User: The target is the cellulose biosynthesis cyclic di-GMP-binding regulatory protein BcsB from Lactobacillaceae, possibly just one domain of it: MLINVSQVHAEDLTYTQNFQNDTMTLSGKSTSTSMYFTKMDYWNIKKATFNFNYQVSQLADKEISDITISLNGVKFFSFRPAHRSGFQSKEVEIPLELLEGTNKLEIKGQILNEKDSKSYNLAQTPANWLTIKAGSNVNFKYEVDCKFNPNFWTNLSA

The starting binder is a 66-residue minibinder: NPEDEEDERILRILAVIRRELIALHAELSRAGDKEGARVVKELIDLGFDIRFATTRRLAERRARRQ

Backbone model:
Amino acid sequence: MLINVSQVHAEDLTYTQNFQNDTMTLSGKSTSTSMYFTKMDYWNIKKATFNFNYQVSQLADKEISDITISLNGVKFFSFRPAHRSGFQSKEVEIPLELLEGTNKLEIKGQILNEKDSKSYNLAQTPANWLTIKAGSNVNFKYEVDCKFNPNFWTNLSA
Amino acid sequence: NPEDEEDERILRILAVIRRELIALHAELSRAGDKEGARVVKELIDLGFDIRFATTRRLAERRARRQ
């Protein structure tokens, strides 16, 4: 029996879109930032991943600080930031059900220290920040559906 | 510690529920049921609130034992 040529050809393609070119620091106890990305209609997405490179203040309290990730207004993941110096990496799988043609991925940081448990102080302090490293990205693993795009063979990758 | 284990079990249950609610939200959105999708999104938000309370309770209990 001959091997299935479609199966060999169907090995996944990848596409990556960076969050930003520059590292960004968000100052404040409650902050958010967003990335916008698109997917082509002819992509059959198999896996979507947010590769999150971040740092929070070493003064942040790991017990009460939290980072929450949403796609298109729907929260799908949250975690307590690592209490270590330097940048940390977090790989987050994006639920495919939440993907649209144009997408908004939002990162919300609640970055608090021990004194913030009873404070209504809105002012920024040196202890309340989240930095997102340049090179954080969204990665797609996908197949191309030739039925919906006659220009399928054009080079669309960067 | 049996209290720690129960809180960790609650977190695992919440993760399963979250996945199902996200799937339900997607189905309601595809069906054009905007009000249903909005309500499910609120349920997802409440699940994260429960998660936050549970993780904080677990962490505080562990800190007291040290």

How does it sit?

Reply: Two helices meet the target. In helix 1, R18, I22, H25 and A26 cover the target's V74, F76, P95, E97 and L98. In helix 2, I44 touches the target's K75, and F48 lies along its K75–S78 strand. Binder R51 forms a salt bridge with target D66 and a hydrogen bond to S78, while F52, R56 and A59 rest against target D66, I64 and E63, respectively.

All structures and binding outcomes here are computed, not measured. Each round mutates the template, the best binder so far.

User: Does F48L+R56Y weaken or strengthen predicted binding?

Reply: It weakens it sharply. Phenylalanine spans the target's K75–S78, whereas leucine reaches only K75, and binder R18 loses target F76. Y56 still touches target I64, so losing the broad ring at 48 is the likelier cause.

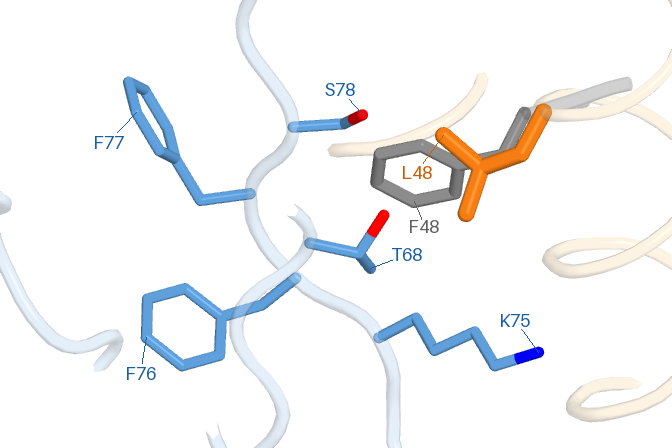
F48L beside target K75–S78, with the old side chain gray, the new one orange and target residues blue. The close-ups each come from a single predicted structure, whose polar contacts are dashed; the text follows the consensus of the predictions, so the two can differ.

User: True or false: R18A+D45K+F48A strengthens binding.

Reply: False; predicted binding gets weaker, and the binder sits differently. A18 gives up target F76, and A48 leaves the strand for target L98. Position 45, in helix 2, trades a faint touch on target K75 for contact with V74 and a salt bridge to E100, apparently too little compensation.

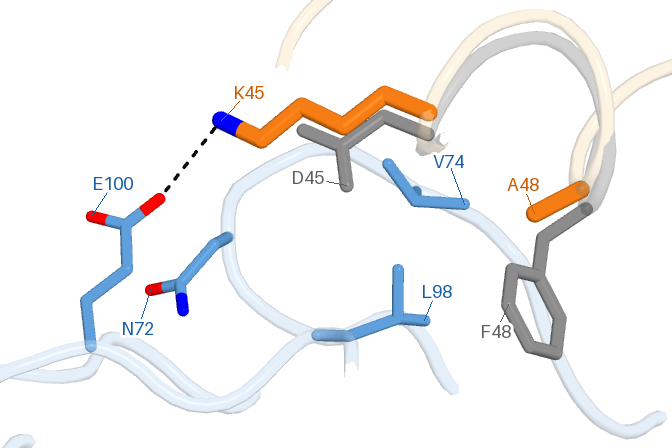
F48A+D45K near target V74, L98 and E100, with the old binder overlaid on the new pose.

User: After I44D+T55S+R56V, does the binder attach better?

Reply: No, it is predicted to attach far less well, with no reliable placement. These helix 2 positions touch target K75, R80 (faintly) and I64 in the template. Aspartate may be a poor substitute for isoleucine's nonpolar packing against K75, but its effect isn't isolated.

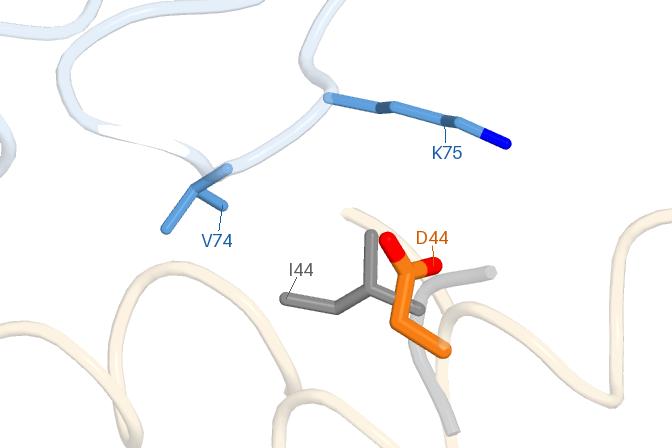
I44D near target V74 and K75, with the variant overlaid on the template's pose.

User: How does I22T+F48H+R56N fare against the template?

Reply: Far worse in the prediction, which finds no convincing pose. I22 normally nestles among the target's F76, P95 and L98. Making both it and F48 smaller and more polar plausibly undermines the hydrophobic contacts of both helices.

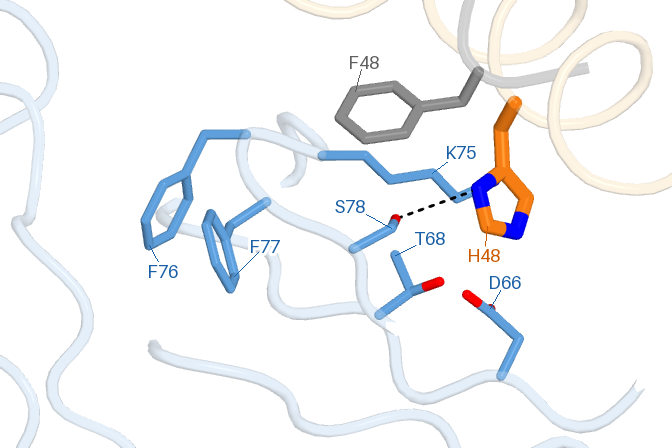
F48H beside target D66, T68 and K75–S78.

User: Does I22L+A26T+D45E weaken or strengthen binding?

Reply: It greatly weakens predicted binding, leaving the pose uncertain. Leucine branches differently from isoleucine, threonine adds bulk beside target E97, and glutamate lengthens the side chain near target K75. These modest changes may disturb a close fit, though no contacts identify a culprit.

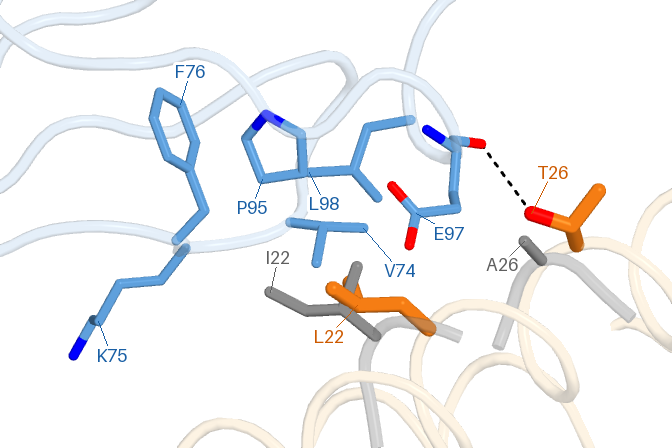
I22L+A26T near target F76, P95, E97 and L98.

User: True or false: I22L+F48R strengthens binding.

Reply: False; computed binding is much weaker, without a dependable pose. Besides reshaping position 22, this replaces the ring at 48 with a positive charge, which the target's K75 might repel.

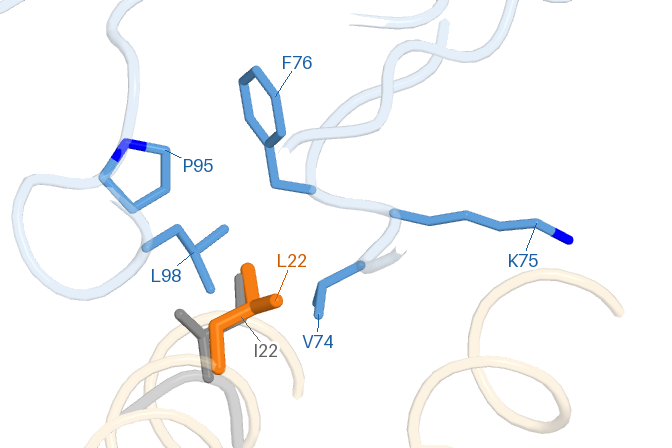
I22L near target F76, P95 and L98, with the variant overlaid on the template's pose.

User: Does the binder attach better after D45H+F48Y+R51Y?

Reply: No, far less well, the model predicts, and in another pose. H45 meets target V74, while Y48 moves to the patch around F76, P95 and L98 and hydrogen-bonds to E97. Y51 holds nothing steadily, so losing arginine's links to target D66 and S78 may outweigh the new contacts.

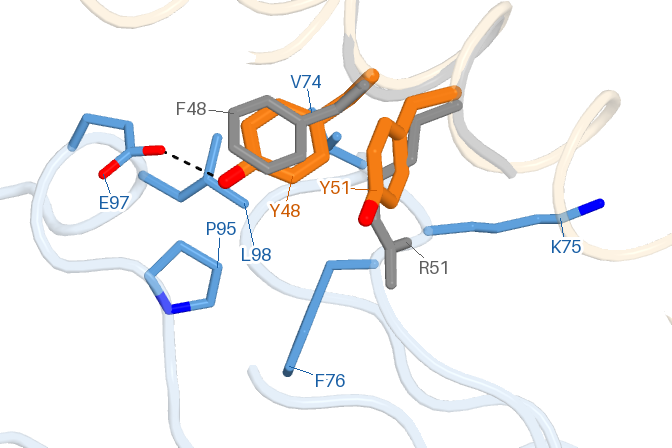
F48Y+R51Y with target V74, F76, P95, E97 and L98, the old binder overlaid on the new pose.

User: How does A23G+A26V+F48Y compare with the template?

Reply: It is predicted to fare far worse. In helix 1, G23 loses a faint touch on target E97, which V26 still meets. Y48 reaches target T68 and hydrogen-bonds to the F77 backbone but no longer packs against F76 or F77. Binder F52 and R56 gain contacts with target L112 and D116, while R18 and R51 lose packing on F76 and S78. The extra hydroxyl may shift the fit, and glycine may loosen the helix.

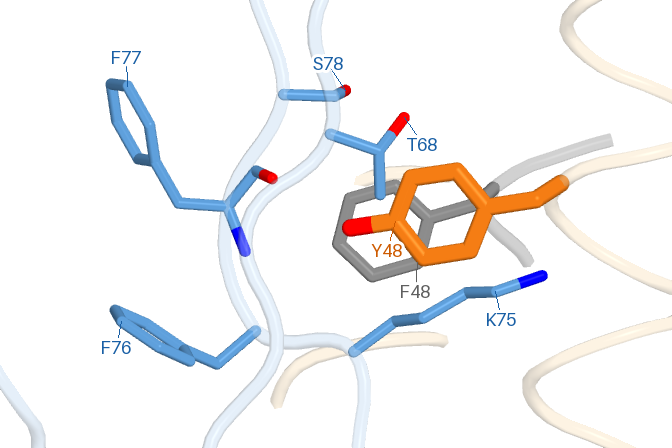
F48Y beside target T68 and K75–S78.

User: Does F48L+R51Q weaken or strengthen binding?

Reply: It weakens it in the prediction. L48 again reaches only target K75. Neutral, shorter Q51 loses the D66 salt bridge and merely grazes S78. Both changes thin out contact with the target's strands, probably explaining the decline.

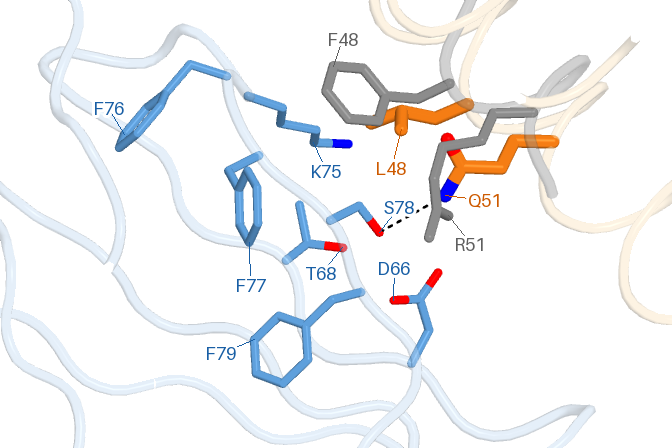
F48L+R51Q beside target D66 and K75–F79.

User: True or false: K41N+R56Q strengthens binding.

Reply: True, predicted binding improves, and this becomes the template. In helix 2, K41 only brushes the target's loop residue G73, whereas N41 hydrogen-bonds to its backbone and packs against V74. Q56 retains target I64, which binder F52 now touches too. The short amide seems suited to that loop, though either mutation could contribute.

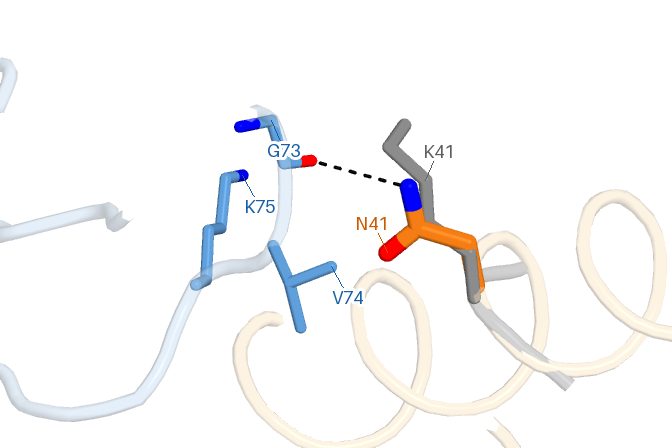
K41N beside target G73, V74 and K75.

User: After R51W+F52W, does the binder attach better?

Reply: No, predicted attachment is far poorer. W52 leaves target I64, keeps D66, spreads over S78–R80 and hydrogen-bonds to S78. W51, however, has no lasting contact. A larger ring next door apparently cannot replace arginine's polar links to target D66 and S78.

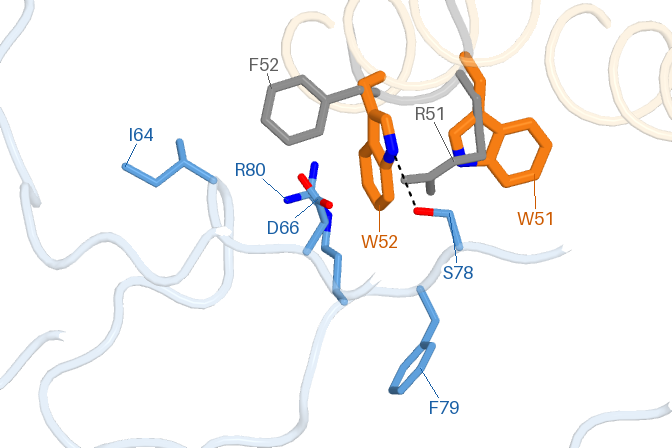
R51W+F52W near target I64, D66 and S78–R80.

User: How does A23F+N41K+F48L fare against the template?

Reply: Far worse by prediction, with no trustworthy placement. It adds bulk near target E97, removes the asparagine that bonds to G73, and shrinks the ring lying along K75–S78. Any of these could matter.

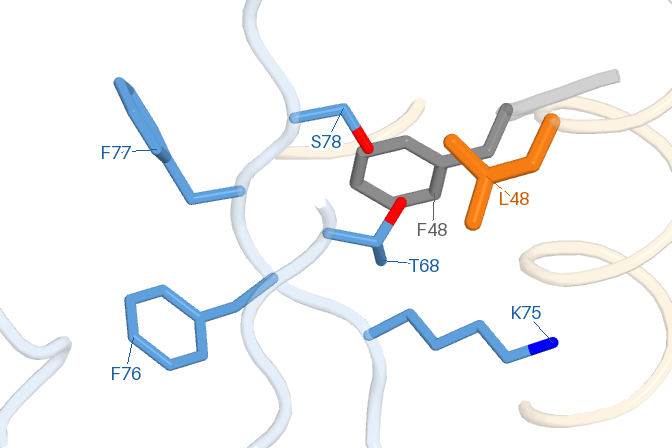
F48L beside target T68 and K75–S78.

User: Does R18P+H25Y+E60R weaken or strengthen binding?

Reply: It strengthens predicted binding and becomes the template. Y25 keeps histidine's contact with target V74 and extends to L98, plausibly covering that hydrophobic patch better. P18 and, in helix 2, R60 lose only faint touches on target F76 and E63. Binder R51 gains a hydrogen bond to the S78 backbone but loses its D66 salt bridge, and F52 trades target I64 for Q110. Tyrosine is the natural explanation, but it isn't tested alone.

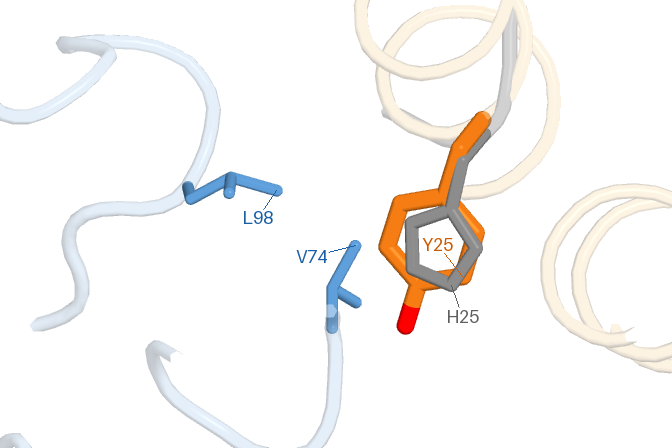
H25Y beside target V74 and L98.

User: True or false: A23G+K34R+F52R strengthens binding.

Reply: False; predicted binding is essentially unchanged, so the template stays. G23 still grazes target E97, and position 34 in helix 2 remains without steady contact. R52 keeps target D66 but loses Q110, which binder Q56 picks up through a hydrogen bond. Position 52 seems not to require a ring.

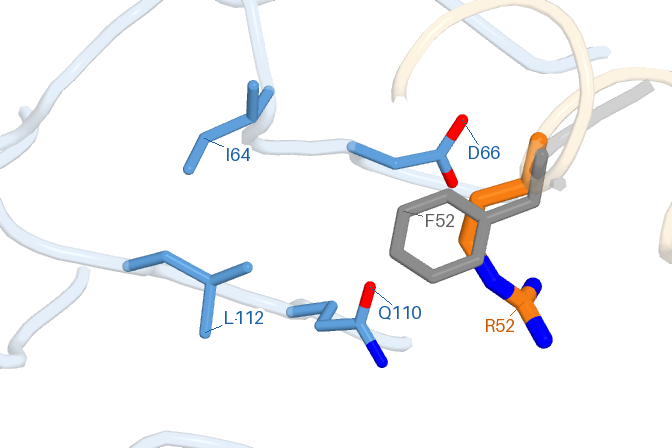
F52R near target I64, D66, Q110 and L112.

User: Does the binder attach better after A26E+F48V?

Reply: No, much less well in the model, which cannot place it confidently. Glutamate would bring a negative charge up against the target's E97, and valine is probably too short to span K75–S78.

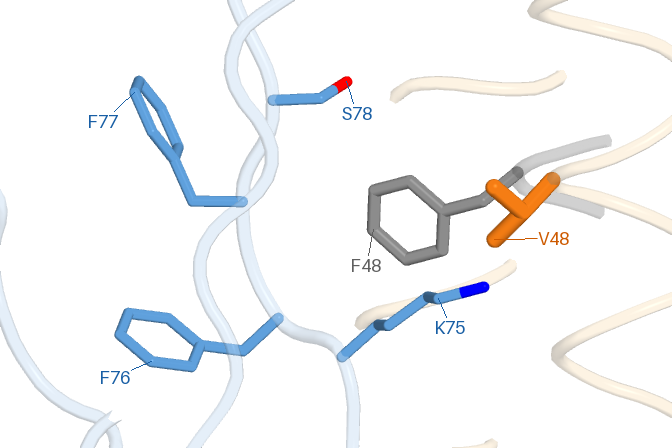
F48V beside target K75–S78, with the variant overlaid on the template's pose.

User: How does N41K+F48W compare with the template?

Reply: Its predicted showing is far worse. K41 still bonds to target G73 but loses V74. W48 covers K75–S78 and adds a hydrogen bond to the K75 backbone. Yet binder I44 loses its packing on K75, D45 its salt bridge there, and R51 its bond to the S78 backbone. The bigger ring may displace its neighbors.

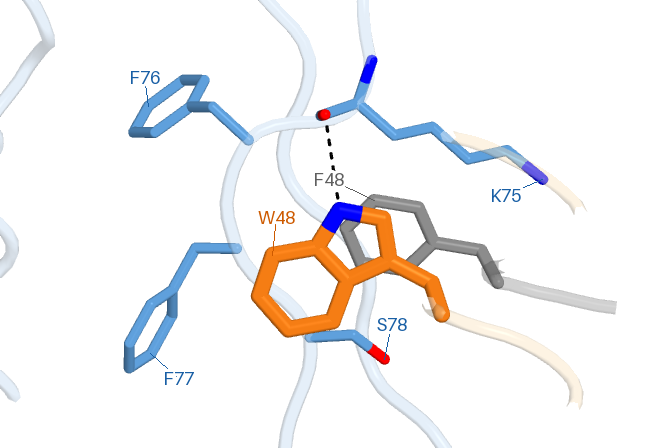
F48W beside target K75–S78.

User: Does N41D+R51H+F52S weaken or strengthen binding?

Reply: Predicted binding weakens greatly. D41 lacks asparagine's side-chain hydrogen-bond donor and only brushes target G73 and V74. H51 loses target S78, while S52 loses Q110 and scarcely reaches D66. Helix 2 appears to loosen its hold in several places at once.

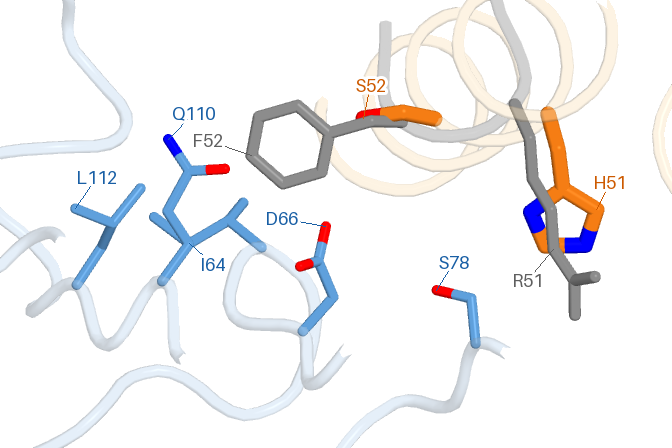
R51H+F52S near target I64, D66, S78, Q110 and L112.

User: True or false: A26V+R60V+A63I strengthens binding.

Reply: False; it is predicted to be weaker. V26 still meets target E97, and V60, like arginine, makes no steady contact. I63, near the end of helix 2, gains only glancing contacts with target D61, E63 and E114. The contacts don't explain the decline, though these branched residues favor helices less than those they replace.

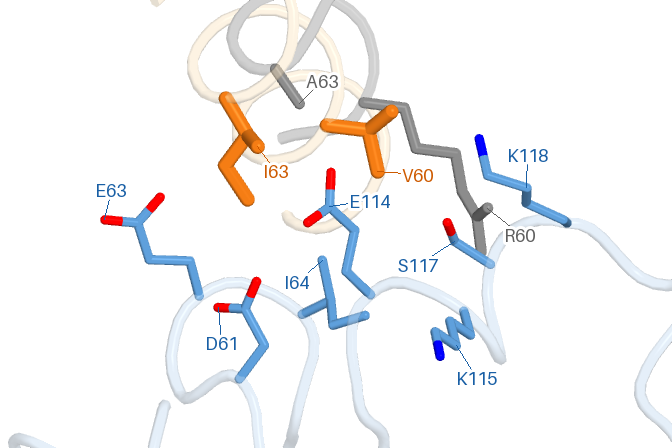
R60V+A63I near target D61, E63, I64 and E114.

User: Which design comes out best, and what does this target want?

Reply: The best carries R18P+H25Y+K41N+R56Q+E60R, with a confidently modelled interface and better predicted binding than the start: NPEDEEDERILRILAVIPRELIALYAELSRAGDKEGARVVNELIDLGFDIRFATTQRLARRRARRQ

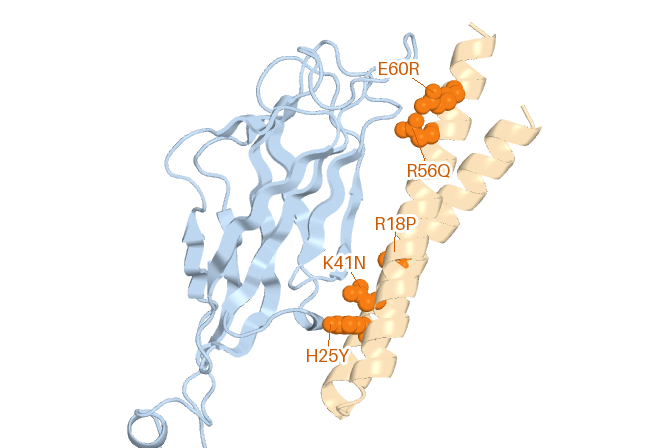
The final complex, with the target pale blue, the binder pale orange and side chains that differ from the start as orange spheres.

The predictions favor phenylalanine at binder position 48, lying along the target's K75–S78 strand, and arginine at 51, hydrogen-bonding to the S78 backbone. Every variant replacing either does worse, although always with other mutations present.

In helix 1, they favor isoleucine at 22 against target F76, P95 and L98, tyrosine at 25 over V74 and L98, and a small alanine at 26 beside E97. In helix 2, they favor asparagine at 41 for the target's G73 backbone, nonpolar I44 and acidic D45 around K75, and glutamine at 56, which bonds to the I64 backbone in the final model. T55 and A59 add packing against target R80 and E63. Position 52, beside target D66, appears to accept phenylalanine or arginine.

The predictions argue against resizing the ring at 48 or making it polar, reshaping 22, enlarging 26, and gaining new contacts at the expense of those along the target's G73–S78 stretch.